User: The target is an RNA-binding protein from unclassified Candidatus Omnitrophota: MTRKKGKKPEEIGLIISQVIKKLDTKTHGSIEEIVQAWHNAVEAKAISHTKPVAIKKNILTIEVDSSTWLYMLSLKKKNTLLKMQKALGKEKIKDIRFRMGEIM
The starting nanobody is: QVQLQESGGGLVQPGGSLRLSCAASGSISSINAMGWYRQTPGNQRELVATILSEELTLYADSLKGRFTISRENAENTVYLQMNSLKPEDTAIYYCKYVDFGPPSGPKTYWGQGTQVTVSS

The predicted pose of the binder on its target:
């Protein structure tokens, strides 16, 4: 009886804690998941010319260090976005935006 | 190889503040993330905060608003400003460095940890 009485509140608290822990773990891994998904979605040469720098309202912003790479990546945006969505989920990323920036 | 040096831990009263620092040295990649995790005895390390850039930071939801992560890119140093500290924040805080360099995939490095103790 003590086990059921003391365990019922603890069981509910444990379940809520496990849900919060899953959300924290999911959030905790999302930067690493975003960067790895980006690196898998583009050709190897593009990696050193790009850097994920923000995600707001599920729009990923990528800084690019040259106008040539920005143009080339913009041409491939639709296919790159599909790869990112397969890796991260469509709810997590809705679009990719490019801007010029310094990567080094 | 990347070496991490943590500092800034110590003993503080509830409601107080501490600032942790972690400097990365060695073979530093241009694409890396740094962050802070913490661990209490008998438990797994848990996320506190992670930063890739000033606009791409993530925090554990329970710590949002009290802790702020920042970094100085030129010095490869990450900071954790911890305000309104509570006894439950007592833990060993570990610096984490993740190298996303091309083709080998990500590689993770951990610091030795710095103790934060919050008690009256």
């Amino acid at each position: 009886m003590t086990r059921k009485k003391g365990k019922k509140p603890e069981e509910i608290g444990l379940i809520i804690s496990q849900v919060i822990k899953k959300l924290d773990t999911k959030t905790h891994g999302s930067i690493e998941e975003i960067v790895q998904a980006w690196h898998n979605a583009v050709e190897a040469k593009a990696i050193s010319h790009t850097k994920p720098v923000a995600i707001k309202k599920n729009i990923l912003t990528i800084e690019v260090d040259s106008s040539t790479w920005l143009y080339m990546l913009s041409l491939k945006k639709k296919n790159t976005l599909l790869k990112m969505q397969k890796a991260l989920g469509k709810e997590k990323i809705k679009d990719i935006r490019f801007r010029m920036g310094e990567i080094m | 190889q990347v070496q991490l040096q943590e500092s800034g831990g110590g003993l503080v009263q509830p409601g107080g503040s501490l600032r942790l620092s972690c400097a990365a040295s060695g073979s530093i990649s241009s694409i890396n993330a740094m962050g802070w995790y913490r661990q209490t005895p008998g438990n797994q390390r848990e996320l506190v905060a992670t930063i890739l850039s000033e606009e791409l930071t993530l925090y554990a939801d329970s710590l949002k608003g009290r802790f702020t992560i920042s970094r100085e890119n030129a010095e490869n140093t990450v900071y954790l400003q911890m305000n309104s500290l509570k006894p439950e924040d007592t833990a060993i805080y570990y610096c984490k460095y993740v190298d996303f360099g091309p083709p080998s995939g990500p590689k993770t490095y951990w610091g030795q940890g710095t103790q934060v103790t919050v008690s009256s």
How does it sit?

Advisor: Every structure and outcome here is a computed prediction, plausible but not verified by measurement. Numbering is sequential along each chain, not by an antibody scheme.

In CDR2, Leu56 lies against target Ile31 and Pro52 through Ile55. Its backbone hydrogen-bonds to target Val53, as does binder Ser53, while Glu55 pairs with target Arg99. In CDR3, Lys96 and Phe100 meet the target helix carrying Glu32. Each design is compared with the baseline, the best so far.

User: Binder Ser53 bonds to the backbone of target Val53, and Glu55 meets target Ala54 and Arg99. Tell me whether Ser53Ala + Glu55Gln gains or loses affinity.

Advisor: It loses predicted affinity, and no reliable pose emerges. Removing both a hydroxyl and a charge probably weakens the polar links to the target strand.

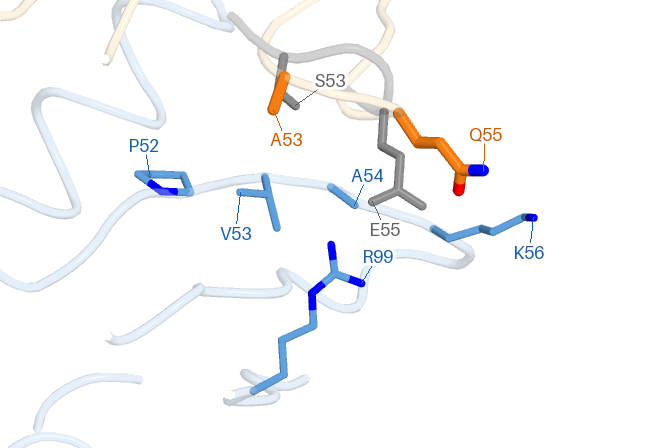
Ser53Ala + Glu55Gln near target Val53 and Arg99, with old side chains gray, new ones orange and target residues blue. Throughout, dashed lines are the polar contacts of just the one model drawn; the text follows the consensus of the predictions, so the two can differ.

User: Binder Thr57 grazes target Ile31, and Leu58 rests on target Ser30 and Ile31. Does Thr57Val + Leu58Pro leave affinity intact?

Advisor: No, predicted affinity drops sharply, with no dependable placement. Proline lacks a backbone NH and may distort the binder strand, though valine could contribute.

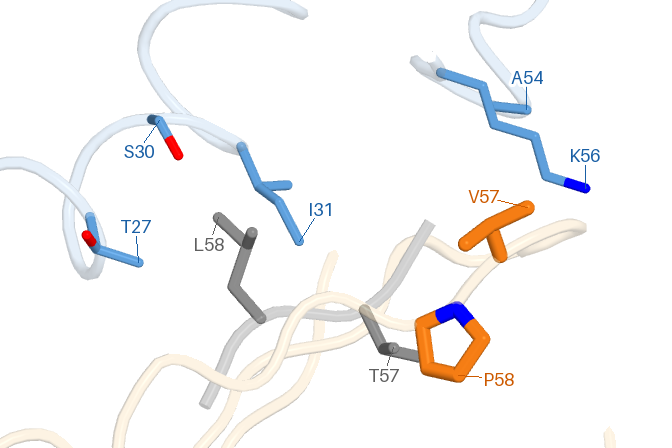
Thr57Val + Leu58Pro, overlaid on the baseline pose, near target Ser30 and Ile31.

User: Binder Ile31 contacts target Lys51, and Val98 brushes target Glu32. Is binding better after Ile31Val + Val98Lys, or not?

Advisor: It is predicted to be far worse, and the pose is uncertain. Lysine might crowd the interface despite the nearby acid, but its effect is not isolated.

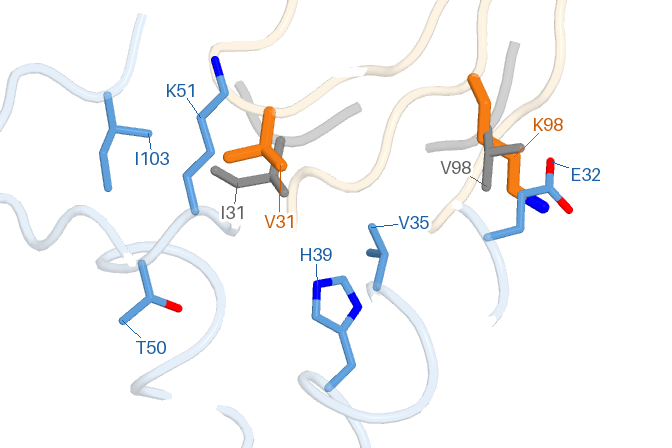
Ile31Val + Val98Lys near target Lys51 and Glu32.

User: Binder Leu58 touches target Ser30 and Ile31, and Pro106 touches target Gln36. Does Leu58Asn + Pro106Met lose affinity?

Advisor: No, it gains predicted affinity and becomes the baseline. Asn58 keeps target Ile31, Met106 reaches target His28 and Glu32, and binder Leu52 shifts from target Val35 and Pro52 toward Ile31. The long, flexible methionine may fit this surface better, although either substitution could be responsible.

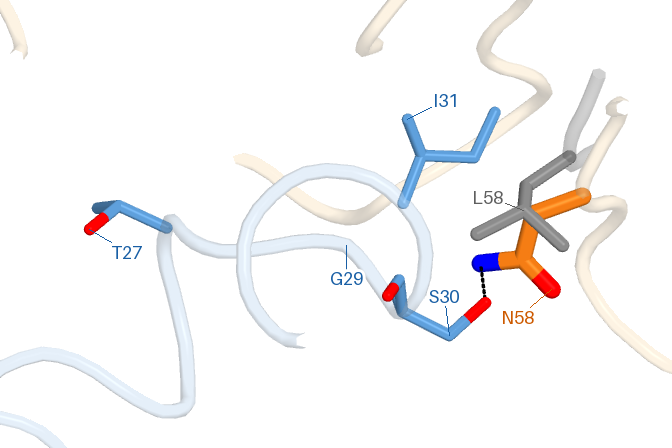
Leu58Asn beside target Ser30 and Ile31.

User: Binder Phe100 now covers target Glu32, Val35 and His39, while Pro102 skims target Ile47. Does Phe100Asp + Pro102Val gain or lose affinity?

Advisor: It loses heavily in the prediction, leaving no credible pose. Aspartate removes the aromatic surface and probably brings a repelling charge near target Glu32.

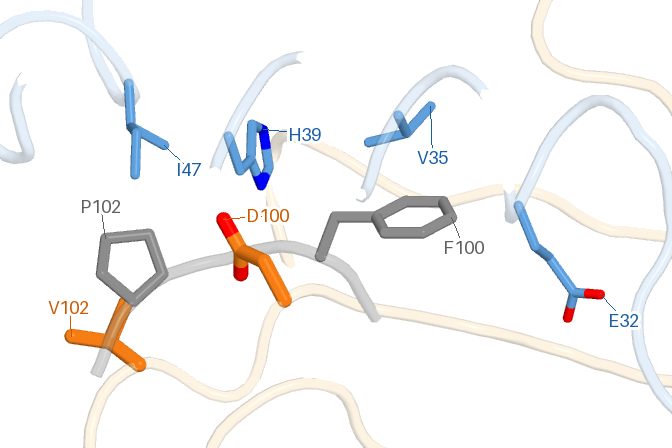
Phe100Asp + Pro102Val, overlaid on the baseline pose, near target Glu32, Val35 and Ile47.

User: Binder Glu55 pairs with target Lys56 and Arg99, and Leu56 nestles between target Ile31 and the strand. Is affinity intact after Glu55Tyr + Leu56Ser?

Advisor: No, modelled affinity falls steeply, and the binder cannot be placed reliably. Giving up salt bridges and hydrophobic packing together is the likely cause.

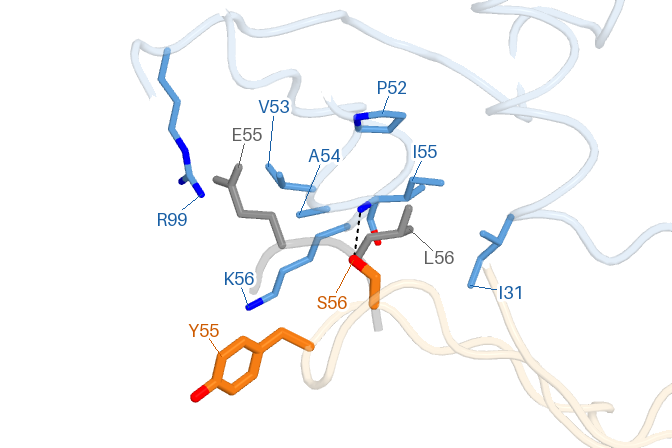
Glu55Tyr + Leu56Ser near target Ile31, Lys56 and Arg99.

User: Binder Ile31 lightly touches target Ile47, Thr50 and Ile103, and Glu55 holds those salt bridges. Is binding better after Ile31Ser + Glu55Asn?

Advisor: No, predicted binding is worse. Ser31 has no lasting contact and Asn55 only grazes target Val53 and Ala54, though binder Leu52 regains target Pro52. A neutral amide probably cannot replace an acid between basic partners.

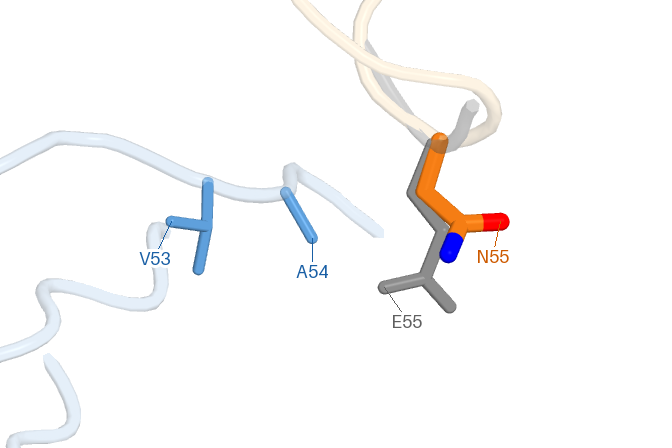
Glu55Asn near target Val53 and Ala54, with the old binder overlaid on the new pose.

User: Binder Ile51 just reaches target Ile31, while Glu55 meets target Ala54, Lys56 and Arg99. Does Ile51His + Glu55Thr lose affinity?

Advisor: Yes, a large loss is predicted, without a trustworthy pose. The missing charge again offers an explanation, and histidine may also disturb the binder's own packing.

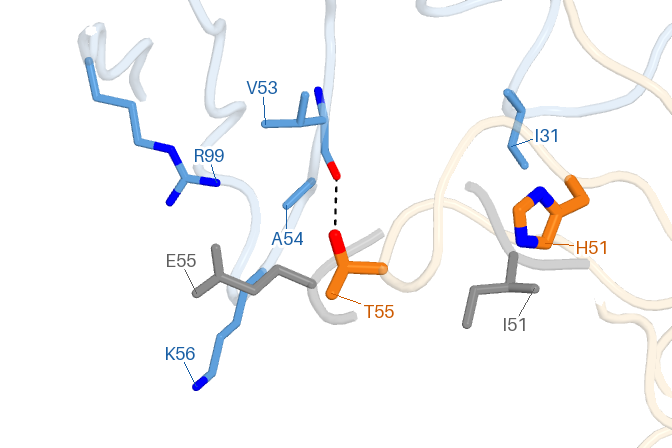
Ile51His + Glu55Thr near target Ile31, Lys56 and Arg99.

User: Binder Thr50 and Thr57 both brush target Ile31. Tell me whether Thr50Ser + Thr57Ser gains or loses affinity.

Advisor: Neither; predicted affinity is about the same, so the baseline stays. Both serines keep the light contact, suggesting that the threonine methyl groups add little.

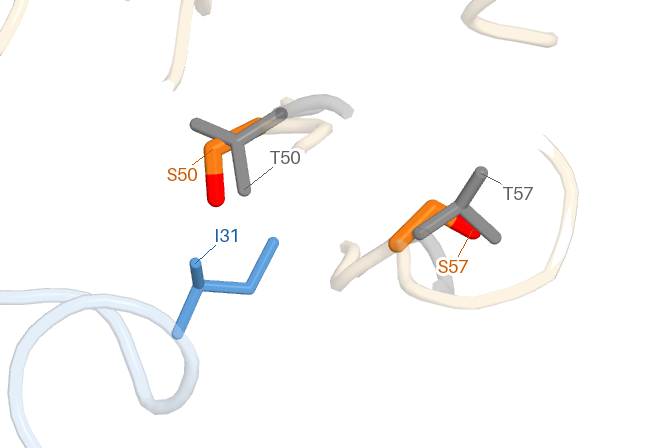
Thr50Ser + Thr57Ser beside target Ile31.

User: Binder Leu56 contacts target Ile31 and Pro52 through Ala54, and Phe100 contacts target Glu32, Val35 and His39. Does Leu56Ile + Phe100Tyr leave affinity intact?

Advisor: No, computed affinity drops greatly. Ile56 keeps the same partners, while Tyr100 loses target His39 and binder Val98 loses its packing against target Glu32. Packing is gained elsewhere, on target Gln36, Ser48 and Lys56, so the contacts do not explain so large a drop. Altered branching or the added hydroxyl may fit poorly.

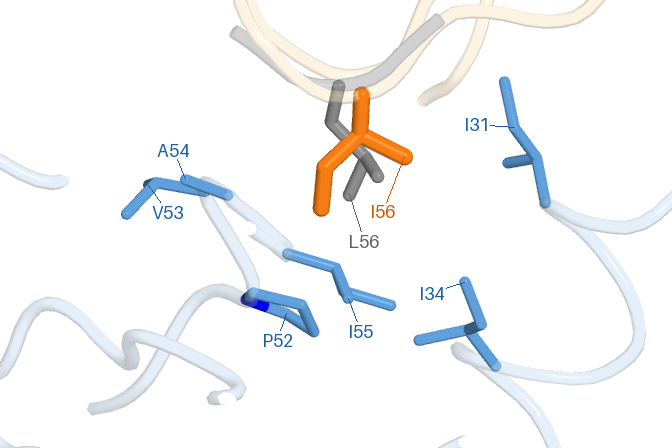
Leu56Ile among target Ile31, Pro52 and Val53.

User: Binder Ile31 skims target Ile47, Thr50 and Ile103, and Met106 lies on target His28 and Glu32. Is binding better after Ile31Val + Met106Pro, or not?

Advisor: It is expected to be worse. Val31 meets target Lys51, Pro106 returns to target Gln36, and binder Leu52 returns to target Val35 and Pro52. This suggests that methionine contributes to the earlier gain, though Val31 clouds the comparison.

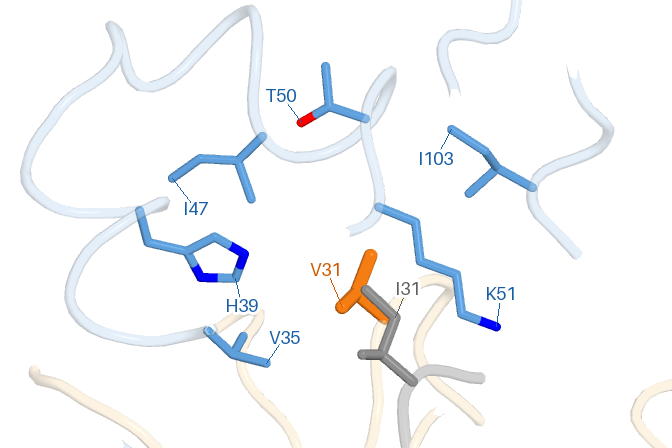
Ile31Val near target Ile47, Lys51 and Ile103.

User: Binder Ser53 bonds to the backbone of target Val53, and Asn58 touches target Ile31. Does Ser53Thr + Asn58Asp lose affinity?

Advisor: No, predicted affinity rises, making this the baseline. Thr53 keeps the bond and adds packing against target Val53. Asp58 hydrogen-bonds to the backbone and side chain of target Ser30, and binder Leu56 regains target Ile55. An acid plausibly suits the start of this target helix, where backbone NH groups are exposed, but threonine may share the credit.

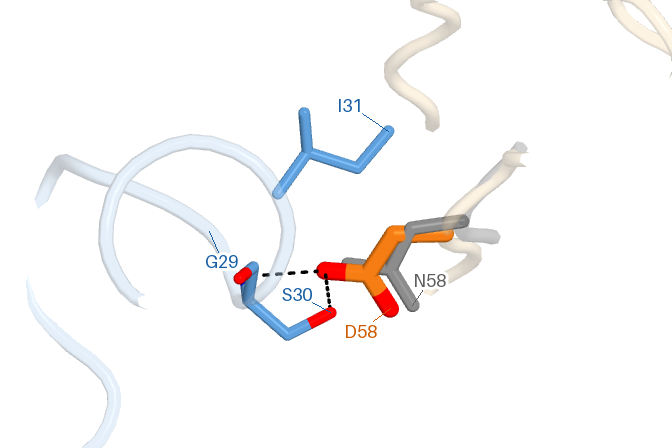
Asn58Asp beside target Gly29, Ser30 and Ile31.

User: Binder Thr50 grazes target Ile31, and Leu56 spans that residue and target Pro52 through Ile55. Does Thr50Ile + Leu56Gly gain or lose affinity?

Advisor: It loses a great deal of predicted affinity, and its pose is unresolved. Glycine probably leaves the hydrophobic patch uncovered and loosens the loop.

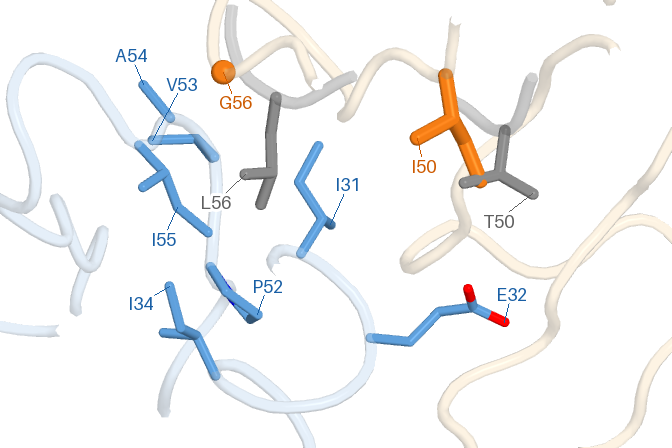
Thr50Ile + Leu56Gly near target Ile31, Pro52 and Ile55.

User: Binder Leu56 covers that same patch, and Phe100 rests on target Glu32 and Val35. Does affinity survive Leu56Thr + Phe100Pro?

Advisor: No, it is predicted to fall sharply, with no convincing placement. Both replacements offer less nonpolar surface, likely weakening the hold on strand and helix together.

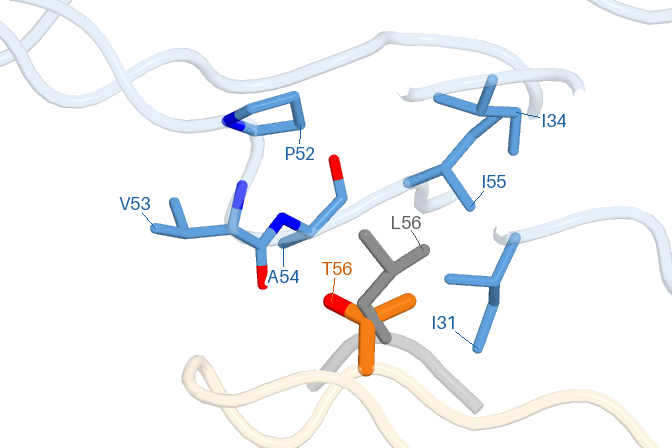
Leu56Thr, overlaid on the baseline pose, near target Ile31, Pro52 and Ile55.

User: Binder Leu52 brushes target Ile31, Val35 and Pro52, while Lys96 pairs with target Glu32 and bonds to the backbone of target Thr27. Is binding better after Leu52Ile + Lys96Thr?

Advisor: No, modelled binding is worse. Ile52 settles against target Ile31 and Val35, but Thr96 makes no steady contact. Other binder residues pick up target Glu32 and His28 while losing Thr27, Ile103 and Met104. These rearrangements apparently fail to replace the lysine's salt bridge.

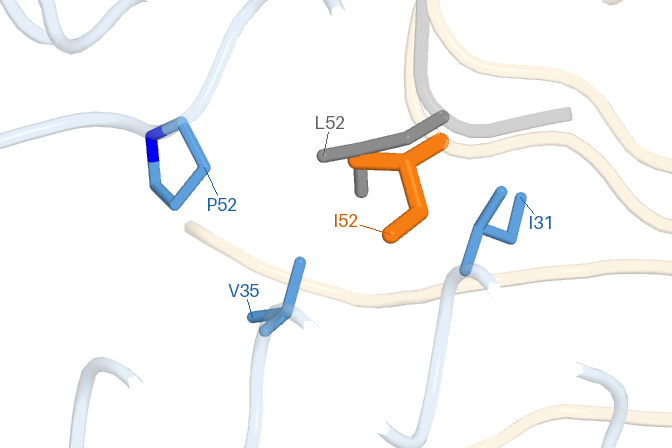
Leu52Ile near target Ile31, Val35 and Pro52.

User: Binder Gly101 and Pro102 have no consistent target contact. Does Gly101Leu + Pro102Ser lose affinity?

Advisor: No, it gains predicted affinity and becomes the baseline. Leu101 lightly touches target Ile47 and Ser48, Ser102 has no steady partner, and binder Leu52 adds target Lys51. These modest contacts hardly explain the gain; a change in loop shape might.

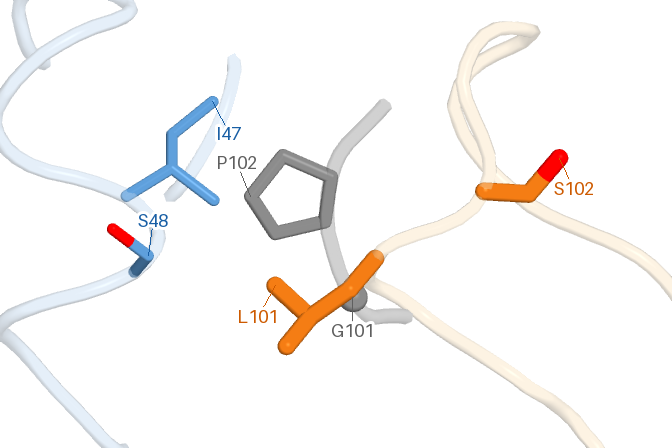
Gly101Leu + Pro102Ser near target Ile47 and Ser48, with the old binder overlaid on the new pose.

User: Binder Leu56 contacts target Ile31, Pro52, Val53 and Ile55, and Gly105 skims target Gln36. Tell me whether Leu56Lys + Gly105Val gains or loses affinity.

Advisor: It loses predicted affinity by a wide margin and has no reliable pose. Lysine would put a charge on a nonpolar patch, and valine may strain CDR3.

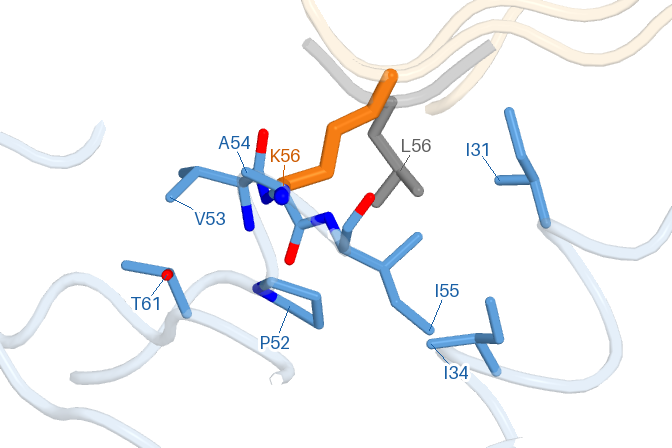
Leu56Lys, overlaid on the baseline pose, near target Ile31, Val53 and Ile55.

User: Which design is best overall?

Advisor: The one carrying Ser53Thr + Leu58Asp + Gly101Leu + Pro102Ser + Pro106Met is predicted to bind far better than the start, with a confidently modelled interface. Its sequence is: QVQLQESGGGLVQPGGSLRLSCAASGSISSINAMGWYRQTPGNQRELVATILTEELTDYADSLKGRFTISRENAENTVYLQMNSLKPEDTAIYYCKYVDFLSPSGMKTYWGQGTQVTVSS

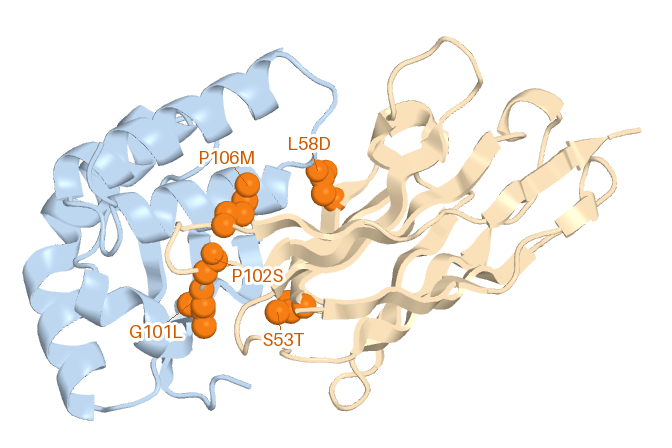
The final complex, with the target pale blue, the binder pale orange and the changed side chains as orange spheres.

User: What does this target want from a binder?

Advisor: The predictions favor a hydrophobic center flanked by polar partners. In CDR2, that means Leu56 against target Ile31 and the strand, acidic Glu55 by target Lys56 and Arg99, a hydroxyl at 53 for the backbone of target Val53, and Asp58 by target Ser30.

In CDR3, they favor Lys96 opposite target Glu32, with Phe100 and Met106 lying along that helix. Leu101 with Ser102 is also favored, for unclear reasons, while binder positions 50 and 57 tolerate serine.

They argue against neutralizing binder position 55 or 96, putting proline at 58, or replacing Leu56 and Phe100, even with close relatives. Because every substitution is tested in a pair, each single-position preference remains an inference.